Client: What surface of the target does this binder cover?

Consultant: It covers parts of two helices and the adjoining loops on ribonuclease VapC from Haloarculaceae, where acidic side chains surround a hydrophobic patch.

Client: The target sequence is: MILDACFLIDLLEGDDAAVAKLDEISDDLLVVPTLVYTEVAVGIDPETAAGKRFEEIMDGIPLAPYDGEATRHAVDVQRDLQSRGERIGAVDAMIAGIALARGEPIVTRNAGEFARTPVRVSPY

The starting design, an 80-residue minibinder, is: GMSSREIREFMRRRGMPPTREEIILLFMLRQFEIDRAQLEAALARVGEGDPELRARLRHAEARIADLHRQLIASIERRMA

Computed backbone of the complex, before any changes:
């Protein structure tokens, strides 16, 4: 299962829905896209309790790369959406590409962003 | 010691739903339990002498022990 940035941020803030979702999926194979790690980590001061907690959580979760296969999927997704006037954010298209390359759902609060893509979503 | 699953079951039987902090600790413990199992399987296939895989296994084992200690301390504080 692919974890998105909003899920990680909600977890760090102690959001009840995010914590309950984490408990539900704890036995699944979880990954965080490199792009998502970058997005969340840039917004956190590593010297704070939140920054240290983030690093502790991430220590046990593999990073999923935005590689050539994910890139080809992201291009296909965005081209299809663009042809219908329904472009999504560039980062969301890249995350969709990673999910498609791996054949895995995305854990997200924002199911609507992926609704027009072939990506499966596990909302919280 | 007890696995993450056994700790959850212990808490459930006692009517002690985990706190937000305990859920996060149980999650981290579970992730390192999975990592340990995968590293053990990799060492069995590639060779027990692989220094990178052995270092990663020692790290996972150290994290499991530390997270287990934190969970037990948290549960004991709530039982007191």
């Amino acid at each position: 299962m692919i974890l998105d940035a909003c899920f990680l941020i909600d977890l760090l803030e102690g959001d009840d829905a995010a914590v309950a979702k984490l408990d539900e999926i704890s036995d699944d194979l979880l990954v965080v896209p490199t792009l998502v790690y970058t997005e969340v980590a840039v917004g956190i001061d590593p010297e704070t309790a939140a920054g240290k907690r983030f690093e502790e959580i991430m220590d046990g979760i593999p990073l999923a790369p935005y590689d050539g296969e994910a890139t080809r999927h992201a291009v296909d997704v965005q081209r299809d959406l663009q042809s219908r006037g329904e472009r999504i954010g560039a980062v969301d298209a890249m995350i969709a590409g990673i999910a498609l390359a791996r054949g895995e759902p995305i854990v997200t609060r924002n199911a609507g962003e992926f609704a027009r893509t072939p990506v499966r979503v596990s909302p919280y | 010691g007890m696995s993450s699953r056994e700790i959850r079951e212990f808490m459930r039987r006692r009517g002690m739903p985990p706190t937000r902090e305990e859920i996060i600790l149980l999650f981290m413990l579970r992730q390192f339990e999975i990592d340990r199992a995968q590293l053990e399987a990799a060492l069995a296939r590639v060779g027990e002498g692989d220094p990178e895989l052995r270092a990663r296994l020692r790290h996972a084992e150290a994290r499991i022990a530390d997270l287990h200690r934190q969970l037990i301390a948290s549960i004991e504080r709530r039982m007191a």

How do they meet?

Consultant: The structures and binding outcomes here all come from computational prediction, not measurement. The binder's second helix lays Ile23, Ile24, Phe27, Met28 and Phe32 against the target, while arginines from all three helices pair with target aspartates. Each mutant is built on the best design so far, the baseline, and compared with it.

Client: What happens with threonine in place of Ser4 and lysine in place of Arg20?

Consultant: The pair is predicted to strengthen binding, and both enter the baseline. Position 4, in the first helix, makes no lasting target contact. Lys20, in the second, keeps arginine's salt bridge to target Asp16 and hydrogen bond to the Gly14 backbone, but rests against Val19 instead of Gly14. Binder Arg5 loses its salt bridge to target Asp27. The new packing may help, though neither mutation is tested alone.

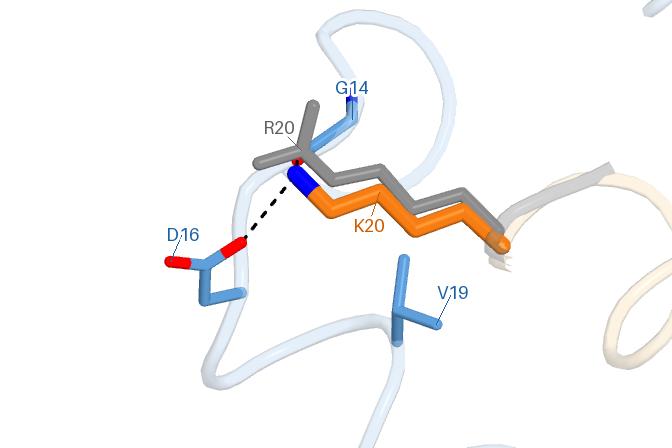
Lysine in place of Arg20, with the old side chain gray, the new one orange, and target Gly14, Asp16 and Val19 blue. Each close-up shows one of several predicted models, with close polar atoms joined by dashes; the text counts only contacts that most of the models share.

Client: And leucine in place of Met79?

Consultant: It is predicted to be harmless, with no gain. Neither side chain engages the target from this spot in the third helix, and the baseline keeps methionine.

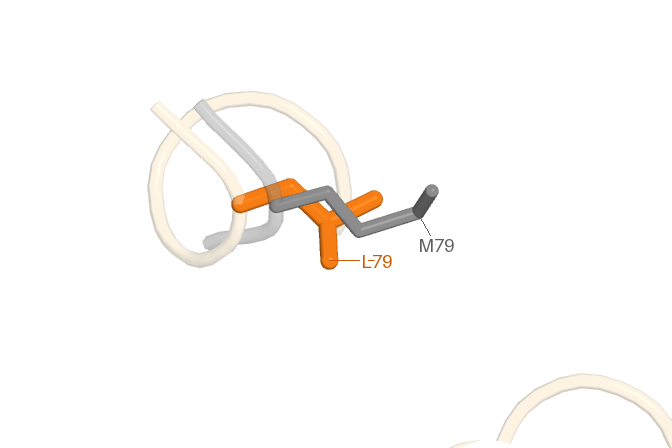
Leucine in place of Met79, with no target residue near enough to draw.

Client: What about arginine in place of Asp35?

Consultant: This is expected to enhance affinity and is carried forward. Aspartate at this second-helix position has no stable partner on the target, whereas arginine hydrogen-bonds to the backbone of target Asp59 and lies against Gly60. Its reach probably helps, as may trading a negative charge for a positive one beside an acidic surface.

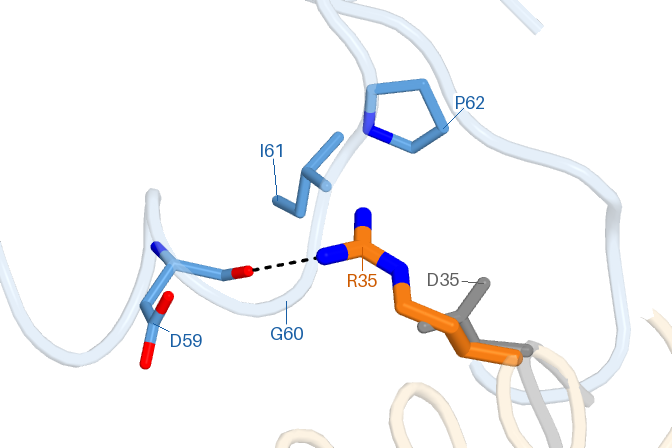
Arginine in place of Asp35, beside target Asp59, Gly60, Ile61 and Pro62.

Client: Serine in place of Gly1?

Consultant: Predicted binding is essentially unchanged, so glycine stays. This tip of the chain forms no persistent contact with the target either way.

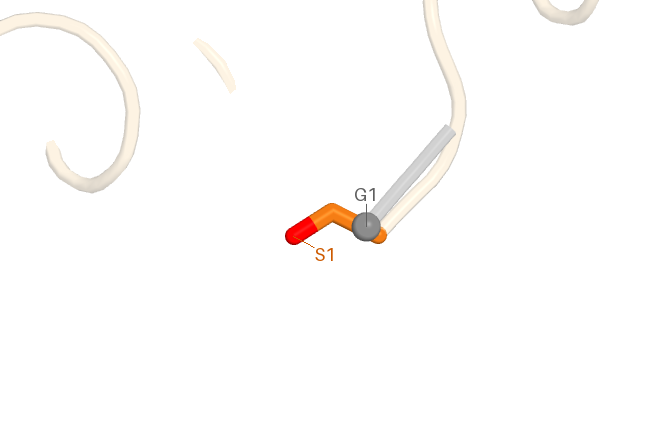
Serine in place of Gly1, with no target residue close enough to show.

Client: How about tyrosine in place of Arg8, with asparagine in place of Phe32?

Consultant: That mutant underperforms in silico and is set aside. In the first helix, Arg8's salt bridge to target Asp23 becomes a hydrogen bond from tyrosine. Binder Phe32 covers target Asp59 and Gly60, while the smaller asparagine only grazes Gly60. The lost charge, the lost packing or both could be responsible.

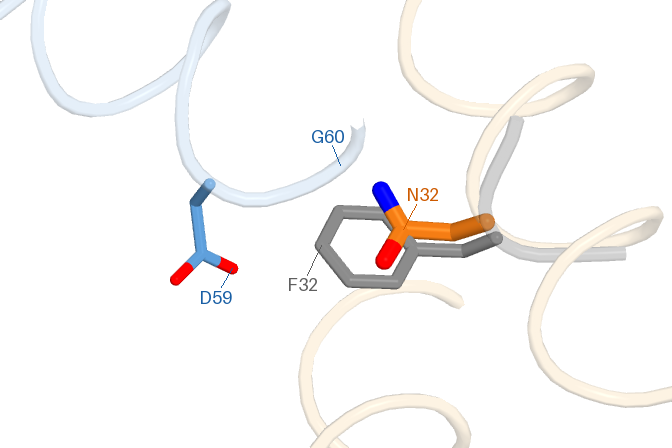
Asparagine in place of Phe32, beside target Asp59 and Gly60.

Client: What of glutamine in place of Met28 and serine in place of Gln31?

Consultant: Together they are predicted to weaken binding, so neither is kept. Met28 lies against target Glu56 and Ile57; glutamine still meets Ile57 but hydrogen-bonds to the Glu56 backbone. Serine retains Gln31's contact with target Gly60 and gives up its hydrogen bond to the Ser26 backbone. Binder Phe27 also parts from target Ser26, and binder Arg30 from target Asp27. New contacts from binder Arg8 to target Ser26 and binder Ile23 to target Leu22 apparently fail to compensate.

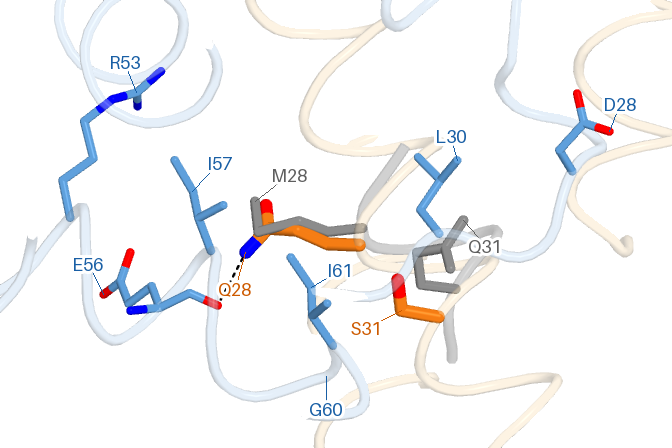
Glutamine in place of Met28 and serine in place of Gln31, among target Asp28, Leu30, Arg53, Glu56, Ile57, Gly60 and Ile61.

Client: And methionine in place of Gln31, by itself?

Consultant: It is expected to reduce affinity, and the baseline stands. Methionine still touches target Gly60, but the hydrogen bond to the Ser26 backbone disappears, as does binder Phe27's contact with that serine. This suggests that position 31 benefits from a polar end able to bond to the target's loop.

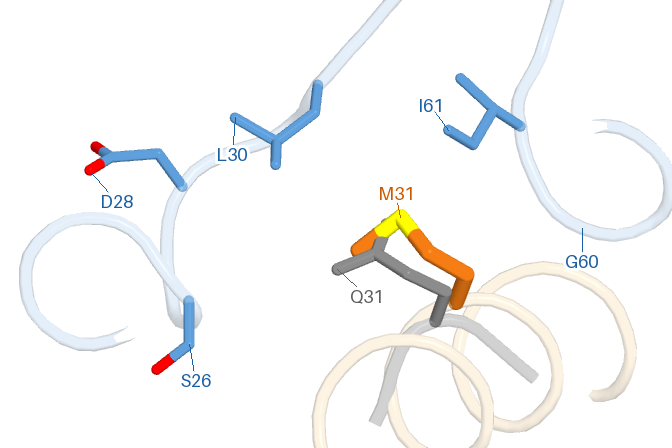
Methionine in place of Gln31, near target Ser26, Asp28, Leu30, Gly60 and Ile61.

Client: What does isoleucine in place of Arg63 do?

Consultant: The mutation is predicted to be harmful and is dropped. Arg63 reaches from the third helix to form a salt bridge with target Asp59. Short, uncharged isoleucine offers no replacement contact, which probably explains the result.

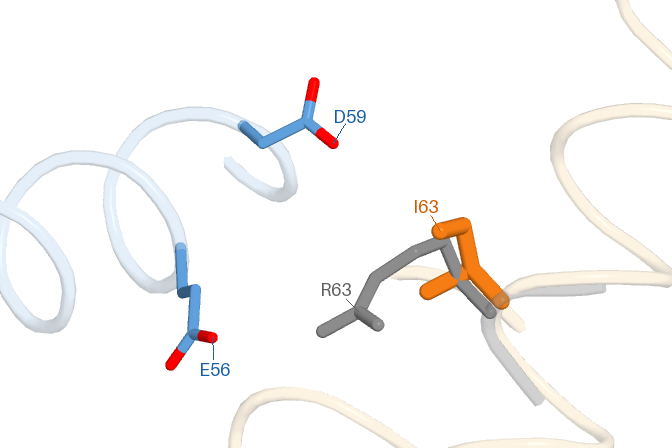
Isoleucine in place of Arg63, with target Glu56 and Asp59.

Client: Phenylalanine in place of Arg30?

Consultant: This mutant is expected to be a much weaker binder, so arginine stays. Arg30, in the second helix, forms a salt bridge with target Asp27, which phenylalanine cannot do. That loss may contribute, but the mutant cannot be placed reliably on the target, so its contacts are unknown.

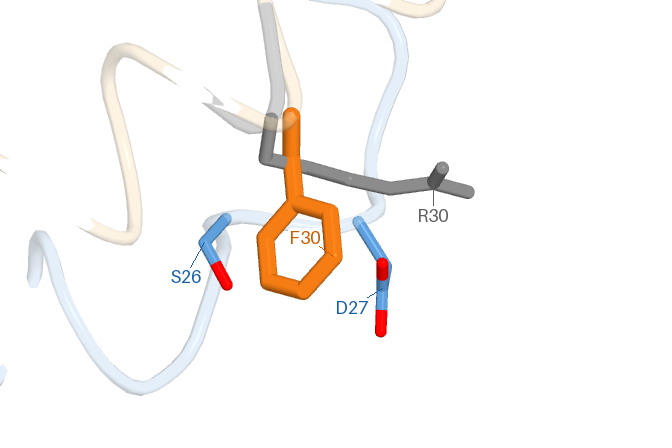
Phenylalanine in place of Arg30, with the mutant overlaid on the baseline's pose beside target Ser26 and Asp27.

Client: What about asparagine in place of Phe27 plus tyrosine in place of Arg30?

Consultant: The combination is predicted to weaken binding and is not adopted. Phe27 nestles among target Leu22, Ser26, Leu30 and Ile61, of which asparagine touches only Leu22. Tyr30 leans on target Ser26 and Asp27 without the salt bridge. Binder Arg5 now pairs with that aspartate, and binder Gln31 leaves target Gly60 while gaining hydrogen bonds to the Asp28 and Leu30 backbones. Poorer cover of the hydrophobic patch is a plausible cost, but it cannot be separated from the loss of Arg30.

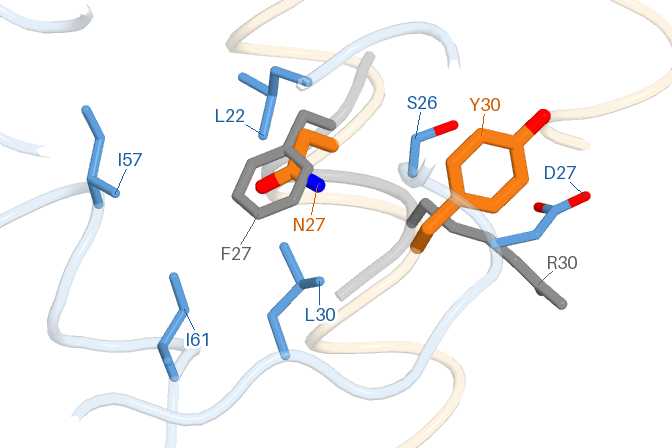
Asparagine in place of Phe27 and tyrosine in place of Arg30, with target Leu22, Ser26, Asp27, Leu30, Ile57 and Ile61.

Client: And asparagine in place of Lys20 with histidine in place of Arg30?

Consultant: In silico, this mutant underperforms the baseline, which is retained. The salt bridges from Lys20 to target Asp16 and from Arg30 to target Asp27 both become hydrogen bonds. Asn20 preserves the contacts with target Gly14 and Val19, and binder Met28 picks up target Arg53. With the partners preserved, the loss of positive charge is a likely cause.

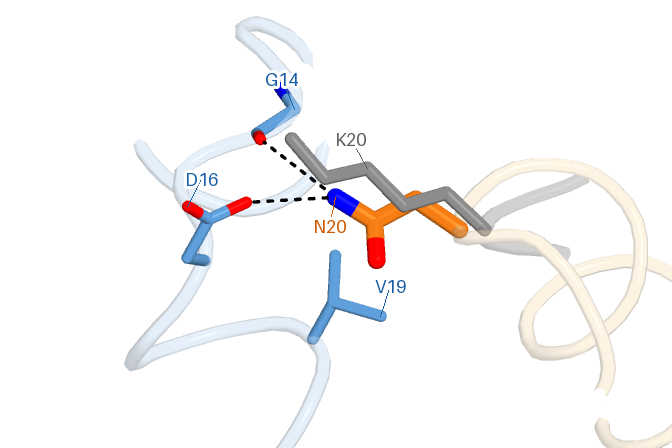
Asparagine in place of Lys20, beside target Gly14, Asp16 and Val19.

Client: What does histidine in place of Arg30 do alone?

Consultant: It too is expected to reduce affinity and is left out. Histidine hydrogen-bonds to target Asp27, but being shorter and mostly neutral, it seems a poor substitute for arginine's salt bridge. This mutation could account for the previous result, leaving the effect of Asn20 unresolved.

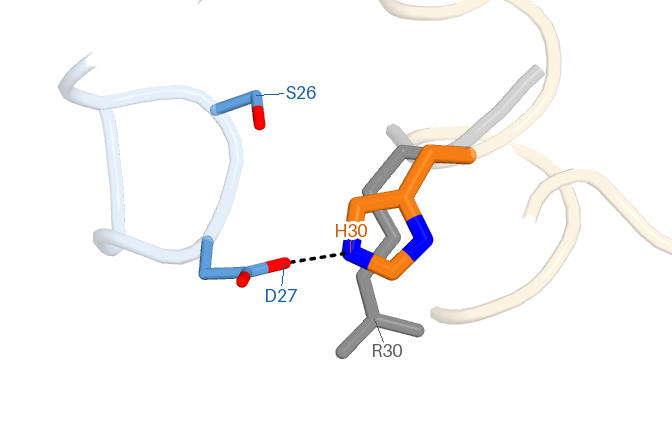
Histidine in place of Arg30, beside target Ser26 and Asp27.

Client: How do tyrosine in place of Phe32 and isoleucine in place of His59 fare?

Consultant: They are predicted to be harmful as a pair, and neither is kept. Tyrosine maintains the packing against target Asp59 and Gly60 and adds hydrogen bonds to that aspartate's side chain and backbone. In the third helix, binder His59 bonds to the same aspartate, and isoleucine loses the link. That loss may outweigh the gains, or the tyrosine hydroxyl may carry its own cost in shedding water.

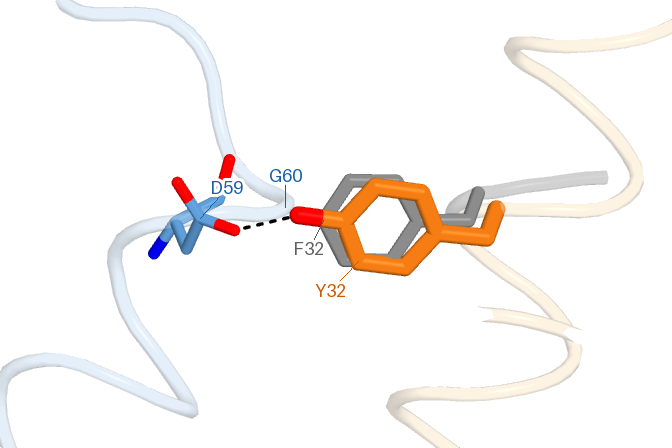
Tyrosine in place of Phe32, beside target Asp59 and Gly60.

Client: Asparagine in place of Arg8?

Consultant: The result is expected to be a weaker binder, so Arg8 remains. The salt bridge to target Asp23 vanishes, and binder Gln31 slips off target Gly60. Asparagine is neutral and apparently too short to reach the target from the first helix.

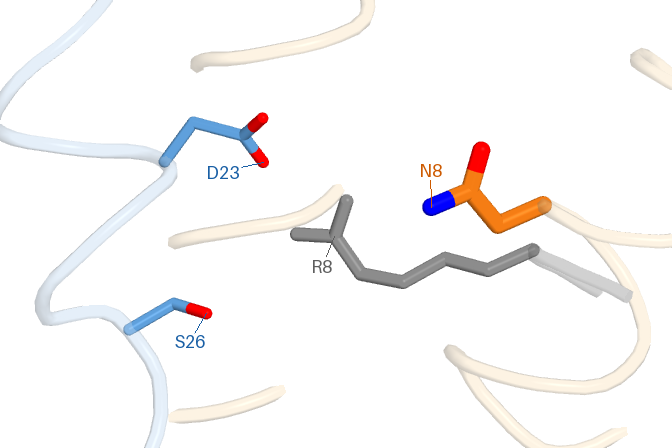
Asparagine in place of Arg8, with target Asp23 and Ser26.

Client: And arginine in place of Gln31?

Consultant: This mutant outperforms the baseline in silico and replaces it. Arginine keeps glutamine's hydrogen bond to the target's Ser26 backbone and its contact with Gly60. It also bonds to the backbone of target Asp28 and lies along Leu30 and Ile61. The fit probably uses both parts of the side chain, a hydrocarbon stem for nonpolar neighbors and a charged tip for backbone carbonyls.

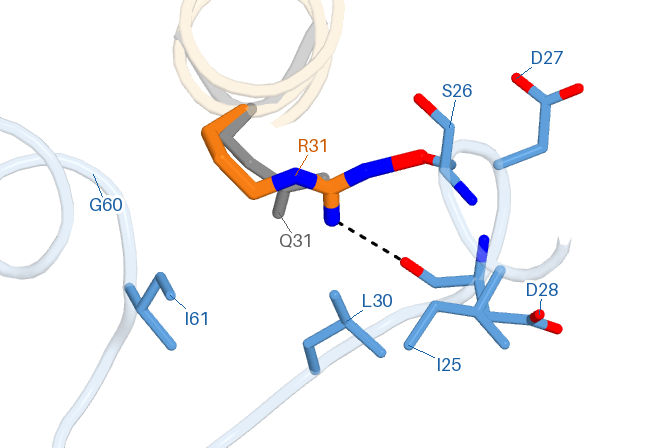
Arginine in place of Gln31, among target Ile25, Ser26, Asp27, Asp28, Leu30, Gly60 and Ile61.

Client: What about tryptophan in place of that Arg31?

Consultant: It is predicted to weaken binding greatly and is discarded. Tryptophan settles against target Leu22, Ile57 and Ile61 without arginine's backbone hydrogen bonds, and the binder shifts. Binder Phe27 now meets target Leu11 and Ile57, and binder Ile23 meets target Gly14. Meanwhile, binder Arg8 loses target Asp23, and binder Lys20 loses target Gly14 and Asp16. Accommodating the bulky ring seems to pull distant polar contacts apart.

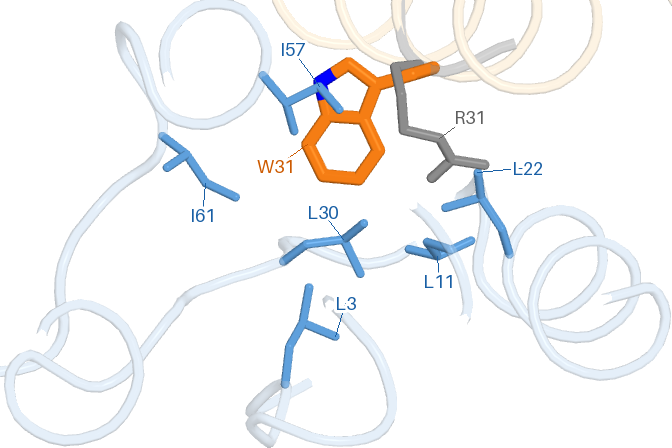
Tryptophan in place of Arg31, with the baseline overlaid on the new pose near target Leu3, Leu11, Leu22, Leu30, Ile57 and Ile61.

Client: And glutamine in place of Arg31, with alanine in place of Pro51?

Consultant: These are expected to reduce affinity, so the baseline holds. Glutamine keeps target Ser26 and Gly60 but gives up Asp28, Leu30 and Ile61, although binder Arg35 gains a hydrogen bond to the target's Gly60 backbone. Position 51, in the third helix, engages the target in neither form. Given the earlier comparison of glutamine and arginine, position 31 is the likelier cause.

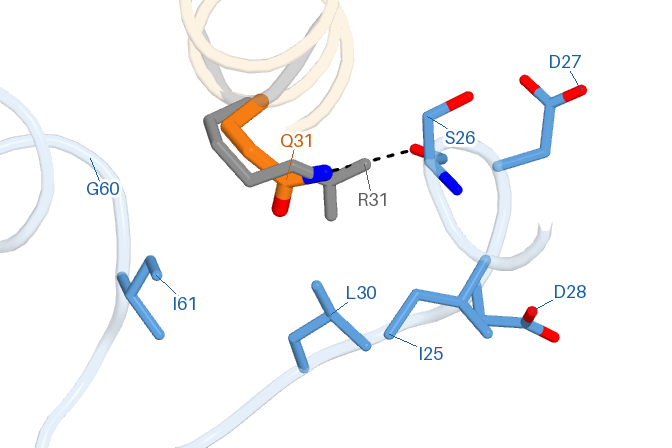
Glutamine in place of Arg31, among target Ile25, Ser26, Asp27, Asp28, Leu30, Gly60 and Ile61.

Client: Glutamine in place of Arg54?

Consultant: Expected affinity stays about the same, and the mutation is not taken up. Neither residue has a lasting target contact from this third-helix position.

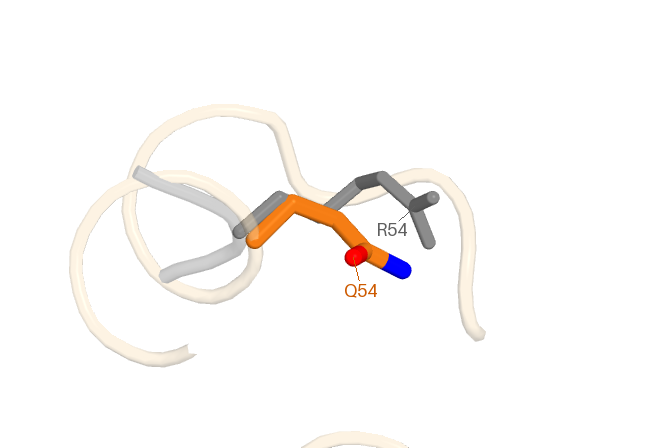
Glutamine in place of Arg54, with no target residue within drawing range.

Client: Which design is best overall?

Consultant: It carries threonine in place of Ser4, lysine in place of Arg20, and arginine in place of both Gln31 and Asp35. It is expected to be a much stronger binder than the starting design, and its interface is predicted with confidence. Its sequence is: GMSTREIREFMRRRGMPPTKEEIILLFMLRRFEIRRAQLEAALARVGEGDPELRARLRHAEARIADLHRQLIASIERRMA

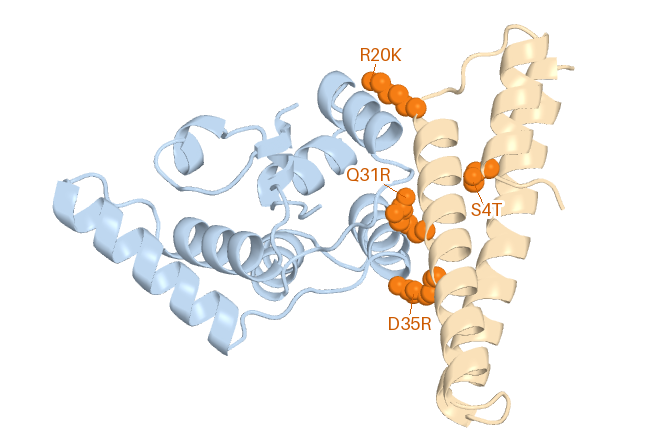
The whole final complex, with the target pale blue, the binder pale orange and the side chains that differ from the start as orange spheres.

Client: So what does this target want from a binder?

Consultant: The predictions favor a hydrophobic helix face bordered by long, positive side chains. At the center, binder Phe27 covers target Leu22, Leu30 and Ile61, flanked by binder Ile23, Ile24, Met28 and Phe32. None of these is mutated alone, so their value is inferred from contacts and, for some, paired mutations.

Around them, binder Arg8, Lys20, Arg30 and Arg63 pair with target Asp23, Asp16, Asp27 and Asp59, respectively, and binder His59 also bonds to that last aspartate. Arginine is favored at binder positions 31 and 35, where it combines packing with hydrogen bonds to the backbone of the target's loops.

The predictions argue against replacing the salt bridges with neutral side chains, even ones that still hydrogen-bond, and especially against phenylalanine at position 30 or tryptophan at position 31. The single mutations away from the interface make little predicted difference.